Student: The target is UPF0102 protein AKN88_09370 from Thiopseudomonas alkaliphila, and the binder is a nanobody, numbered sequentially along its chain.

Target: MQPPNTRQLGQHYEVLAAQYLQRAGLALLQTNWSCRYGEIDLICGQDNLLIFVEVRFRRHHQWGGALESITALKQQKLTRSAQAFLQQHPHYQHLACRFDAVFISKMPDNSLDFNWIENAFGV

Starting design: QVQLQESGGGLVQAGGSLRLSCAASGSIGEIAGMGWYRQAPGKQRELVAVIVGEIIAYADSVKGRFTISRDNAKNTVYLQMDSLRPEDTAVYYCNATIFRRRYYEYWGQGTQVTVSS

Structure prediction before any mutation:
């Protein structure tokens, strides 16, 4: 079990992913939205599209926690969380929905590699 | 090619306040984000506060006591630390993410904060 620092390192990269997506033209609607089924890292909008985003990072040193792949169980939790979000926010219910992922890796030259996968999984 | 210089650390009594500063210099493009991390002896480095664009995030342990701010003209981030507790004792590290066609991450050397009871 990773200590709270691993979770807070993830929060740092989630905020960086949010800015990355904003530069790509998405509107940021929510960060770290939680419900009893789980947590959604980012919720973005584009035109008539509501986009739920999972952020993952890969560490290149032994500090902090590990990022895990997006498993079928995680996909189910994200889907249930997105449904809960829509139930609590009726003004978004008419929008089409999509699940994206942003993978962030630290490179040896101190650069960060962002790999944004649209429609990372469907439901 | 980017240097981060922290200042403002020191010894303070519990309940007191300190203000940390971190100035970025060198081949600075656009600052995408700046923030503060801390590391107590024998513990892993943890996020304290970060500011990226208009987004601000705090660790739960410091919410309501610490305030992050920035001065874009000086490429400087500040951490106002109020109601300090002995568990806030740590080395505080500045972090910056710079955008120059790609994102780059830099760390300061750290500044010691010691809170006595």
């Amino acid at each position: 079990m990773q200590p709270p620092n691993t979770r807070q390192l993830g929060q740092h990269y989630e905020v960086l992913a949010a800015q990355y997506l904003q530069r790509a033209g998405l509107a940021l609607l929510q960060t770290n939205w939680s419900c009893r089924y789980g947590e959604i890292d980012l919720i973005c909008g584009q035109d008539n599209l509501l986009i739920f985003v999972e952020v993952r990072f890969r560490r290149h040193h032994q500090w902090g926690g590990a990022l895990e792949s997006i498993t079928a169980l995680k996909q189910q939790k994200l889907t249930r969380s997105a449904q809960a979000f829509l139930q609590q926010h009726p003004h978004y219910q008419h929008l089409a929905c999509r699940f994206d992922a942003v993978f962030i890796s630290k490179m040896p030259d101190n650069s960060l590699d962002f790999n944004w996968i649209e429609n990372a999984f469907g439901v | 090619q980017v240097q981060l210089q922290e200042s403002g650390g020191g010894l303070v009594q519990a309940g007191g306040s300190l203000r940390l500063s971190c100035a970025a210099s060198g081949s600075i493009g656009e600052i995408a984000g700046m923030g503060w991390y801390r590391q107590a002896p024998g513990k892993q480095r943890e996020l304290v506060a970060v500011i990226v664009g208009e987004i601000i995030a705090y660790a739960d342990s410091v919410k309501g006591r610490f305030t992050i701010s920035r001065d874009n003209a000086k490429n400087t981030v500040y951490l106002q630390m109020d109601s300090l507790r002995p568990e806030d004792t740590a080395v505080y590290y500045c972090n910056a993410t710079i955008f120059r066609r790609r994102y780059y991450e830099y760390w300061g050397q750290g500044t010691q904060v010691t809170v006595s009871s």

How does the nanobody sit?

Tutor: Its CDR2 lies against the target's helical Q11, V15, L16 and Q19. CDR1 reaches target Q19 and R23, framework Y37 meets target H12, and CDR3 pairs backbone to backbone with target N110 and L112. Nothing here is assayed; every structure and outcome is a computed prediction.

Student: In the model, does the mutation G53S tighten or loosen the complex?

Tutor: Neither; predicted binding is about the same. Glycine only grazes target Q19, whereas serine hydrogen-bonds to it, as binder Y103 now does. The parent sequence, our best so far, remains the starting design.

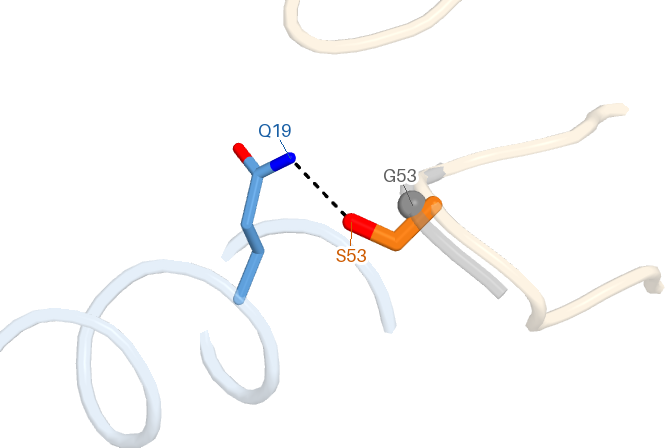
G53S beside target Q19, with the old residue gray, the new one orange and the target blue. Only one of the repeated predictions is pictured each time, with dashes for its possible hydrogen bonds; the discussion ignores those that don't recur across predictions.

Student: What would you expect from I55L with R100N?

Tutor: Expect roughly unchanged binding. Leucine covers target V15 and L28 as isoleucine does, and neither residue at binder position 100 keeps hold of the target.

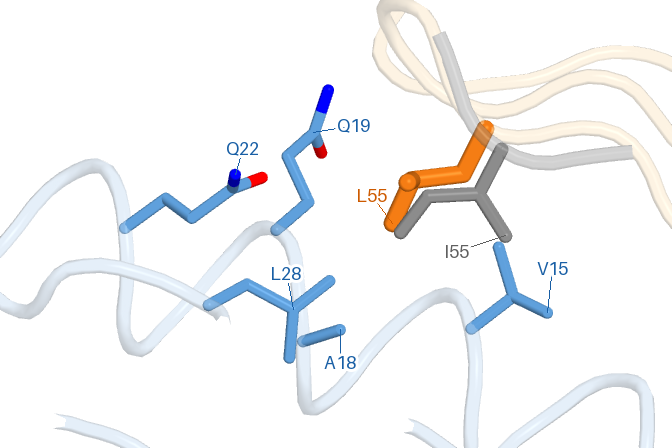
I55L near target V15, Q22 and L28.

Student: With R102V, is binding tightened or loosened?

Tutor: Seemingly neither, in the prediction. Arginine's salt bridge to target D109 gives way to a faint contact with target S111, while binder Y103 gains a hydrogen bond to target Q19. The bridge looks dispensable.

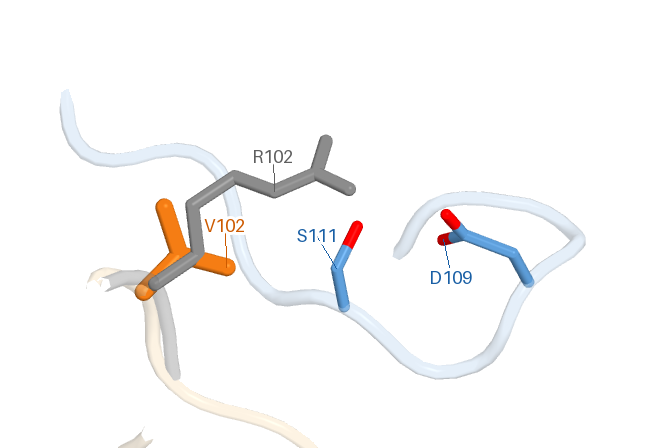
R102V with target D109 and S111.

Student: If Y58P and F99Q were the only differences from the parent sequence, would binding remain the same?

Tutor: No, it is predicted to decrease. Glutamine replaces phenylalanine's packing against target R23 with a hydrogen bond, and binder Y103 loses its own bond to that arginine. Position 58 skims target Q11 either way, though proline might strain the backbone. Either mutation could be responsible.

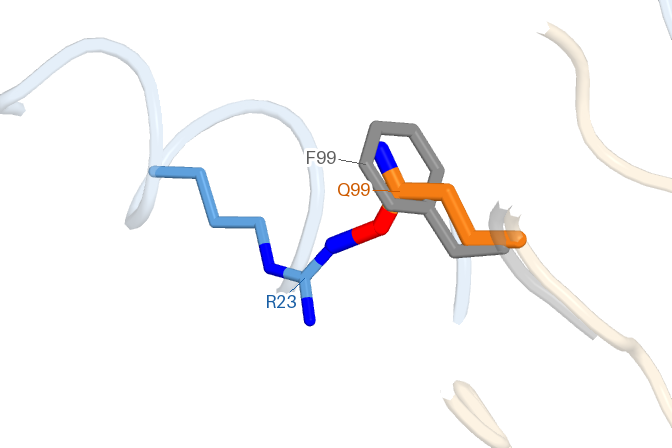
F99Q beside target R23.

Student: Does Y106F improve binding?

Tutor: No, it's predicted to be roughly neutral. Removing the hydroxyl ends a marginal contact with target N110, and binder Y103 again loses its bond to target R23, here without evident cost.

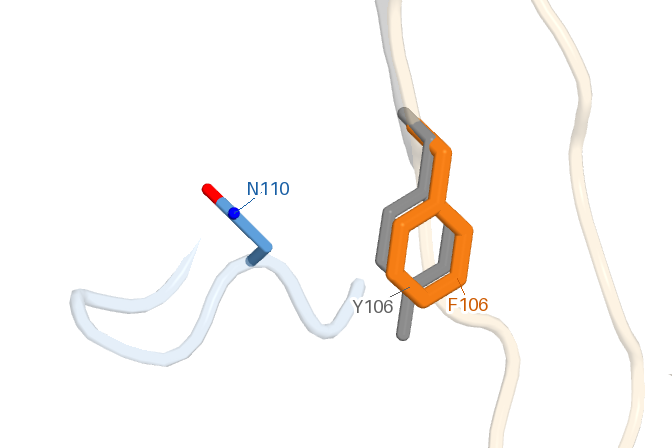
Y106F near target N110.

Student: Does G53V tighten or loosen the modelled complex?

Tutor: It loosens it. Valine presses against target Q19, which glycine hardly reaches, but binder A32 loses its backbone hydrogen bond to that glutamine and binder V52 leaves target L16. A branched, nonpolar side chain may crowd this spot.

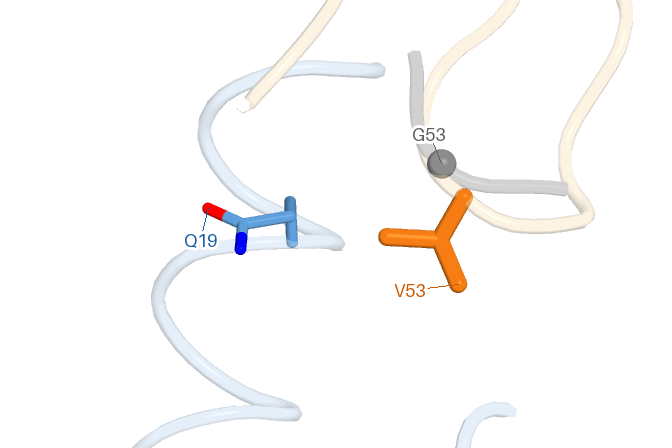
G53V beside target Q19.

Student: What should I expect from V52M with Y104W?

Tutor: Expect weaker binding, likely. In the parent sequence, V52 nestles among target V15, L16 and Q19, and Y104 rests on target S111. This variant cannot be placed reliably, so its contacts offer no explanation.

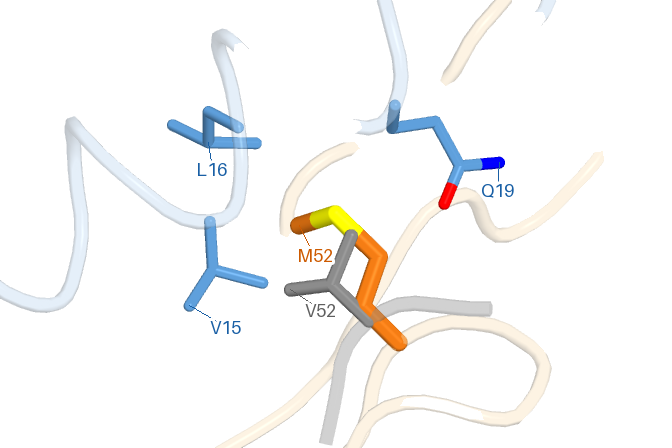
V52M with target V15, L16 and Q19.

Student: With G53D, is binding tightened or loosened?

Tutor: Tightened, by the look of the prediction, so D53 joins the parent sequence. Aspartate and binder Y103 both gain hydrogen bonds to target Q19, although binder V52 and F99 lose their packing against target L16 and R23, respectively. Serine also bonds to Q19 without benefit, so the carboxylate may be a better partner for that amide.

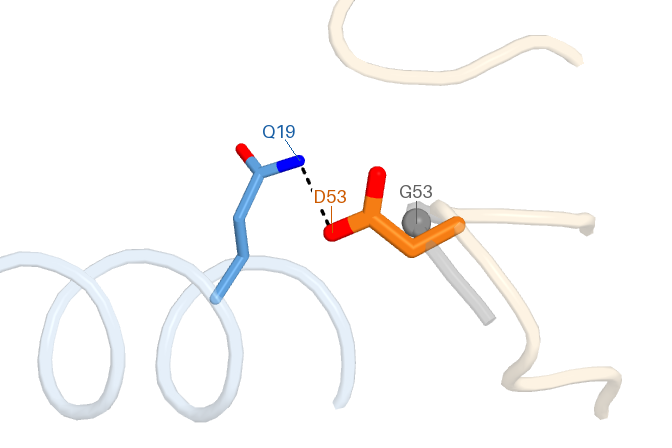
G53D beside target Q19.

Student: If N95Y were the only change, would binding remain the same?

Tutor: Yes, roughly, in the model. Tyrosine lies against target H12, which asparagine only brushes, and binder R102 settles on target S111. However, binder Y37 stops packing against the histidine, so one ring may simply replace another. The parent sequence keeps N95.

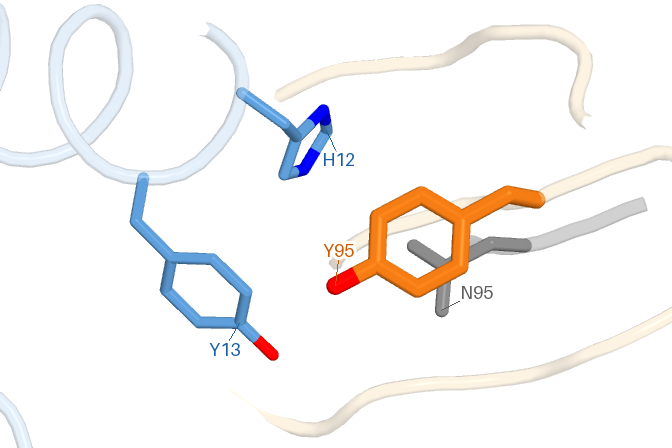
N95Y with target H12 and Y13.

Student: Does E105M improve binding?

Tutor: No, it's computed to be about neutral. Glutamate's salt bridge to target K106 and hydrogen bonds to target Y13 and N110 disappear. Methionine keeps the packing against target Y13 and L112 and adds H12, which perhaps compensates.

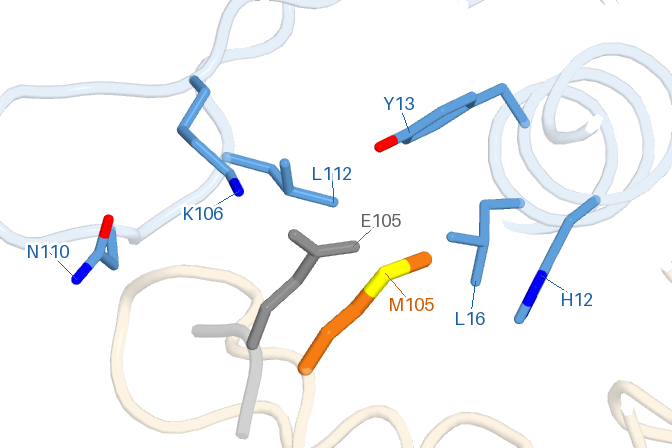
E105M among target H12, Y13, K106, N110 and L112.

Student: Does I55L alone tighten or loosen the modelled complex?

Tutor: It tightens it, and L55 is carried forward. Both isomers touch target V15 and L28, but binder V52 regains target L16, suggesting that leucine's shape seats the loop better. The earlier neutral variant includes R100N and lacks D53, and either difference might matter.

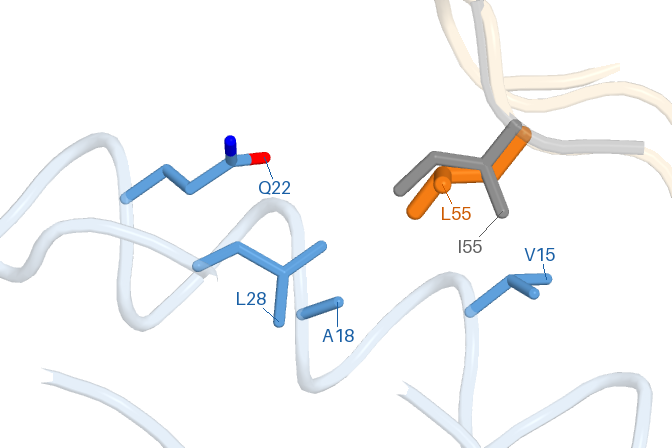
I55L near target V15, A18, Q22 and L28.

Student: What would you expect from L55T with T97V?

Tutor: Expect much weaker binding. T55 hydrogen-bonds to target Q22 instead of covering V15 and L28, while V97 retains little of threonine's contact with target L16. The nanobody shifts, its A32 losing target Q19 and its L47 losing target Q8 and H12. Uncovering the hydrophobic patch is a plausible cause, but neither mutation is isolated.

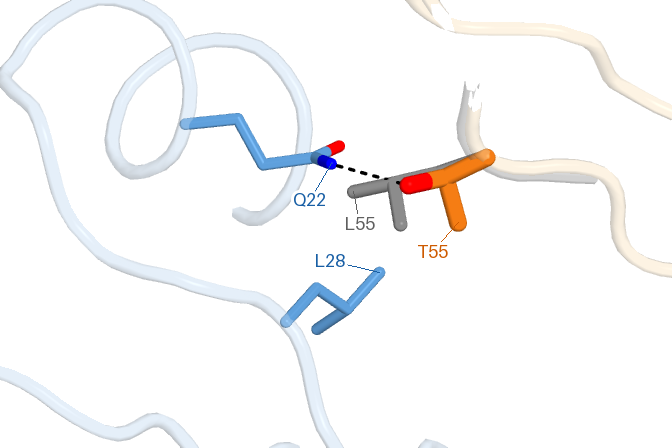
L55T near target Q22 and L28, with the old binder laid onto the new pose.

Student: With Y58G and N95Y, is binding tightened or loosened?

Tutor: Tightened, the prediction suggests, and both enter the parent sequence. Unlike asparagine, Y95 both packs against and hydrogen-bonds to target H12. Position 58 still only skims target Q11, but neighbouring A57 gains packing against target Q11 and V15, and binder Y103 against target L16. Since N95Y alone is neutral before L55 arrives, glycine, leucine or the combination may allow the closer fit.

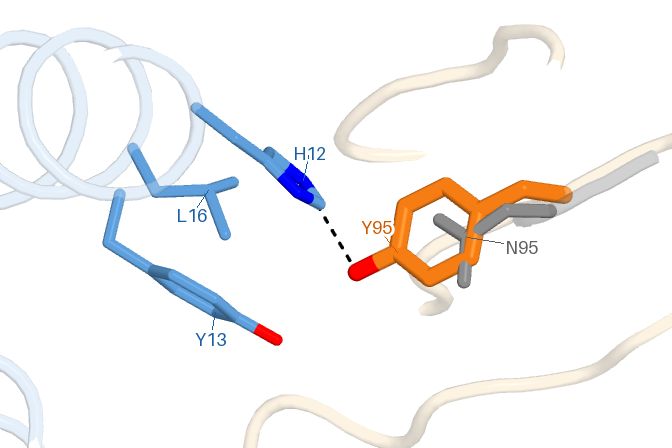
N95Y with target H12, Y13 and L16.

Student: If T97Y were the only difference, would binding stay the same?

Tutor: No, predicted binding would decrease. Threonine touches target L16; tyrosine also reaches target L112 and hydrogen-bonds to target H12. Meanwhile, binder E105 loses its bond to target Y13 and its packing against L112, and binder A57 leaves target V15. The ring seems to gain contacts by displacing others.

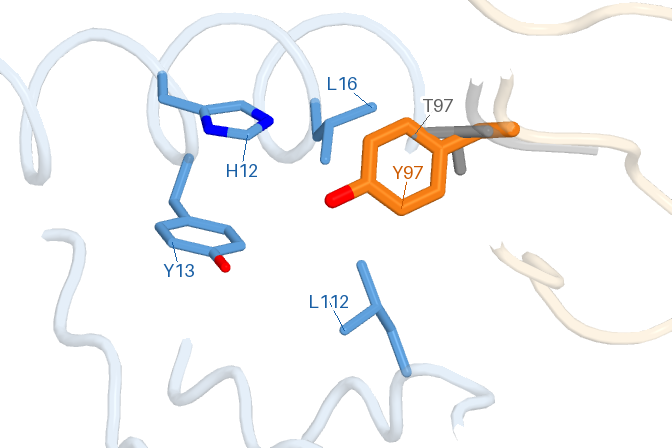
T97Y among target H12, Y13, L16 and L112.

Student: Does V52Y improve binding?

Tutor: No, it's roughly neutral in the model. Tyrosine keeps valine's contacts with target V15, L16 and Q19 and hydrogen-bonds to target H12, but binder Y95 loses that bond. Binder L55 gains target A18, while binder D53 and T97 lose packing, so the changes may cancel.

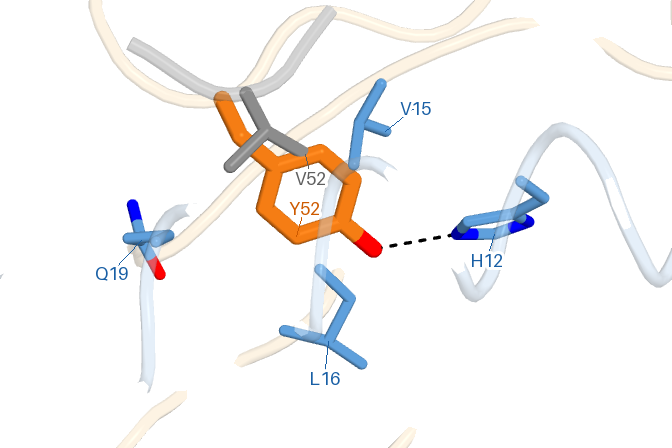
V52Y among target H12, V15, L16 and Q19.

Student: Does E30D tighten or loosen the complex?

Tutor: Neither; modelled binding is essentially unchanged. The shorter acid preserves the salt bridge to target R23, and a new backbone hydrogen bond between binder R45 and target N5 brings no apparent benefit.

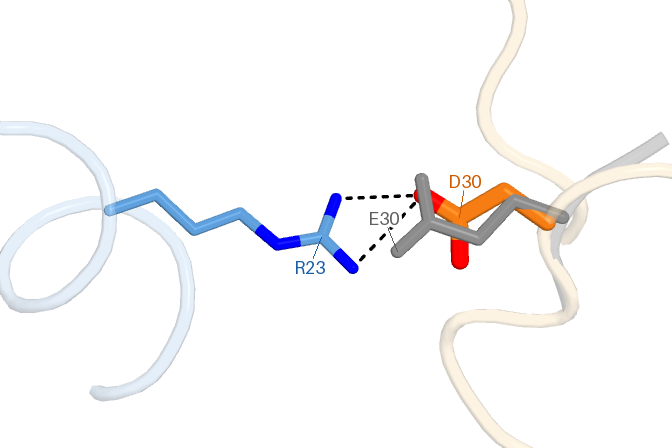
E30D beside target R23.

Student: What should I expect from F99Y?

Tutor: Expect about the same binding. Phenylalanine now scarcely meets target R23; tyrosine restores the packing, apparently to little effect.

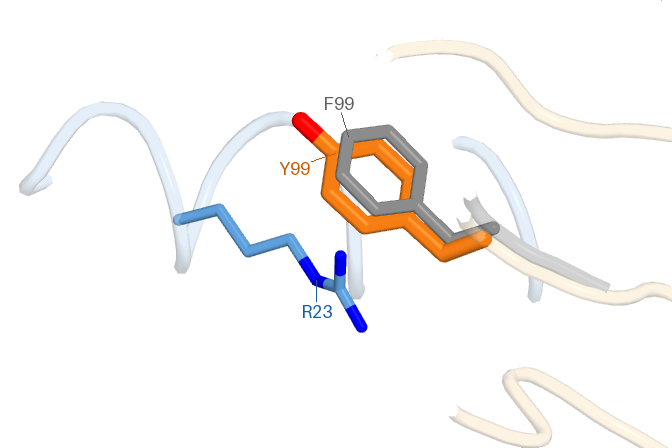
F99Y beside target R23.

Student: With L55F and A59G, is binding tightened or loosened?

Tutor: Loosened, going by the prediction. Phenylalanine keeps target V15 and L28 but trades target T31 for Q22, and position 59 just grazes target Q8 either way. The ring may fit less well, or a second consecutive glycine may make the binder too flexible.

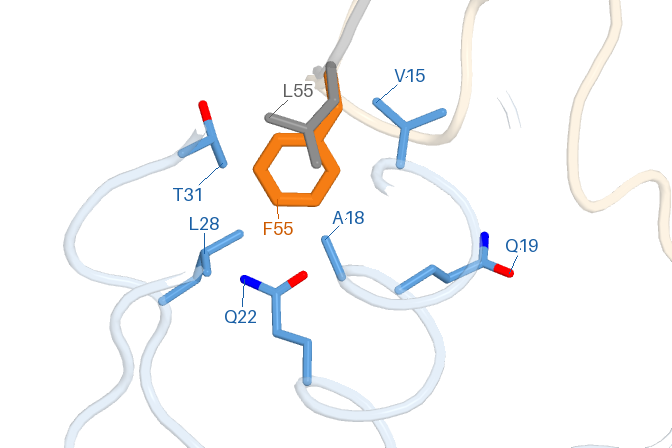
L55F among target V15, Q22, L28 and T31.

Student: Which design comes out best overall?

Tutor: The one carrying G53D, I55L, Y58G and N95Y. It is predicted to bind far better than the start, with a confidently modelled interface.

Final design: QVQLQESGGGLVQAGGSLRLSCAASGSIGEIAGMGWYRQAPGKQRELVAVIVDELIAGADSVKGRFTISRDNAKNTVYLQMDSLRPEDTAVYYCYATIFRRRYYEYWGQGTQVTVSS

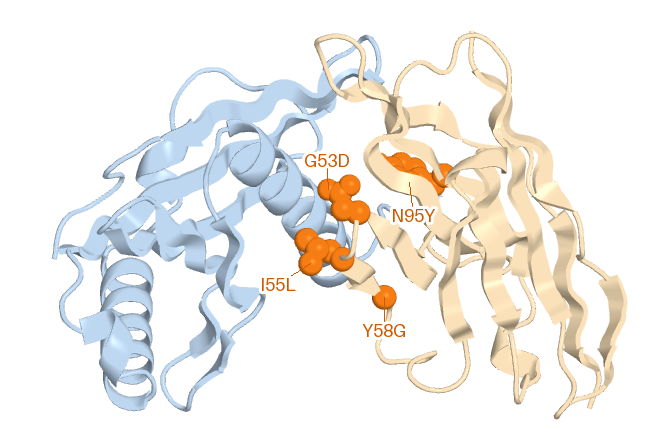
The final complex, with the target pale blue, the binder pale orange and the mutated side chains as orange spheres.

Student: So what does this target want from a binder?

Tutor: The predictions favor hydrophobic cover with polar partners alongside. Binder V52 covers target V15 and L16, and leucine at binder position 55 fits target V15, L28 and T31. Target Q19 takes hydrogen bonds from binder A32, D53 and Y103, with aspartate preferred over glycine, serine or valine at 53. Target H12 sits against binder tyrosines Y37 and Y95, the latter favored in the company of G58 and L55.

In CDR3, the favored design keeps a small threonine at 97 against target L16, while binder Y103 and E105 pair with the target's strand backbone. The salt bridges from binder positions 102 and 105 each appear replaceable, and either acid serves at 30.

The predictions discourage valine at 53 and tyrosine at 97. They also disfavor the pairs Y58P with F99Q, V52M with Y104W, L55F with A59G, and especially L55T with T97V. Weigh each new contact against those it displaces.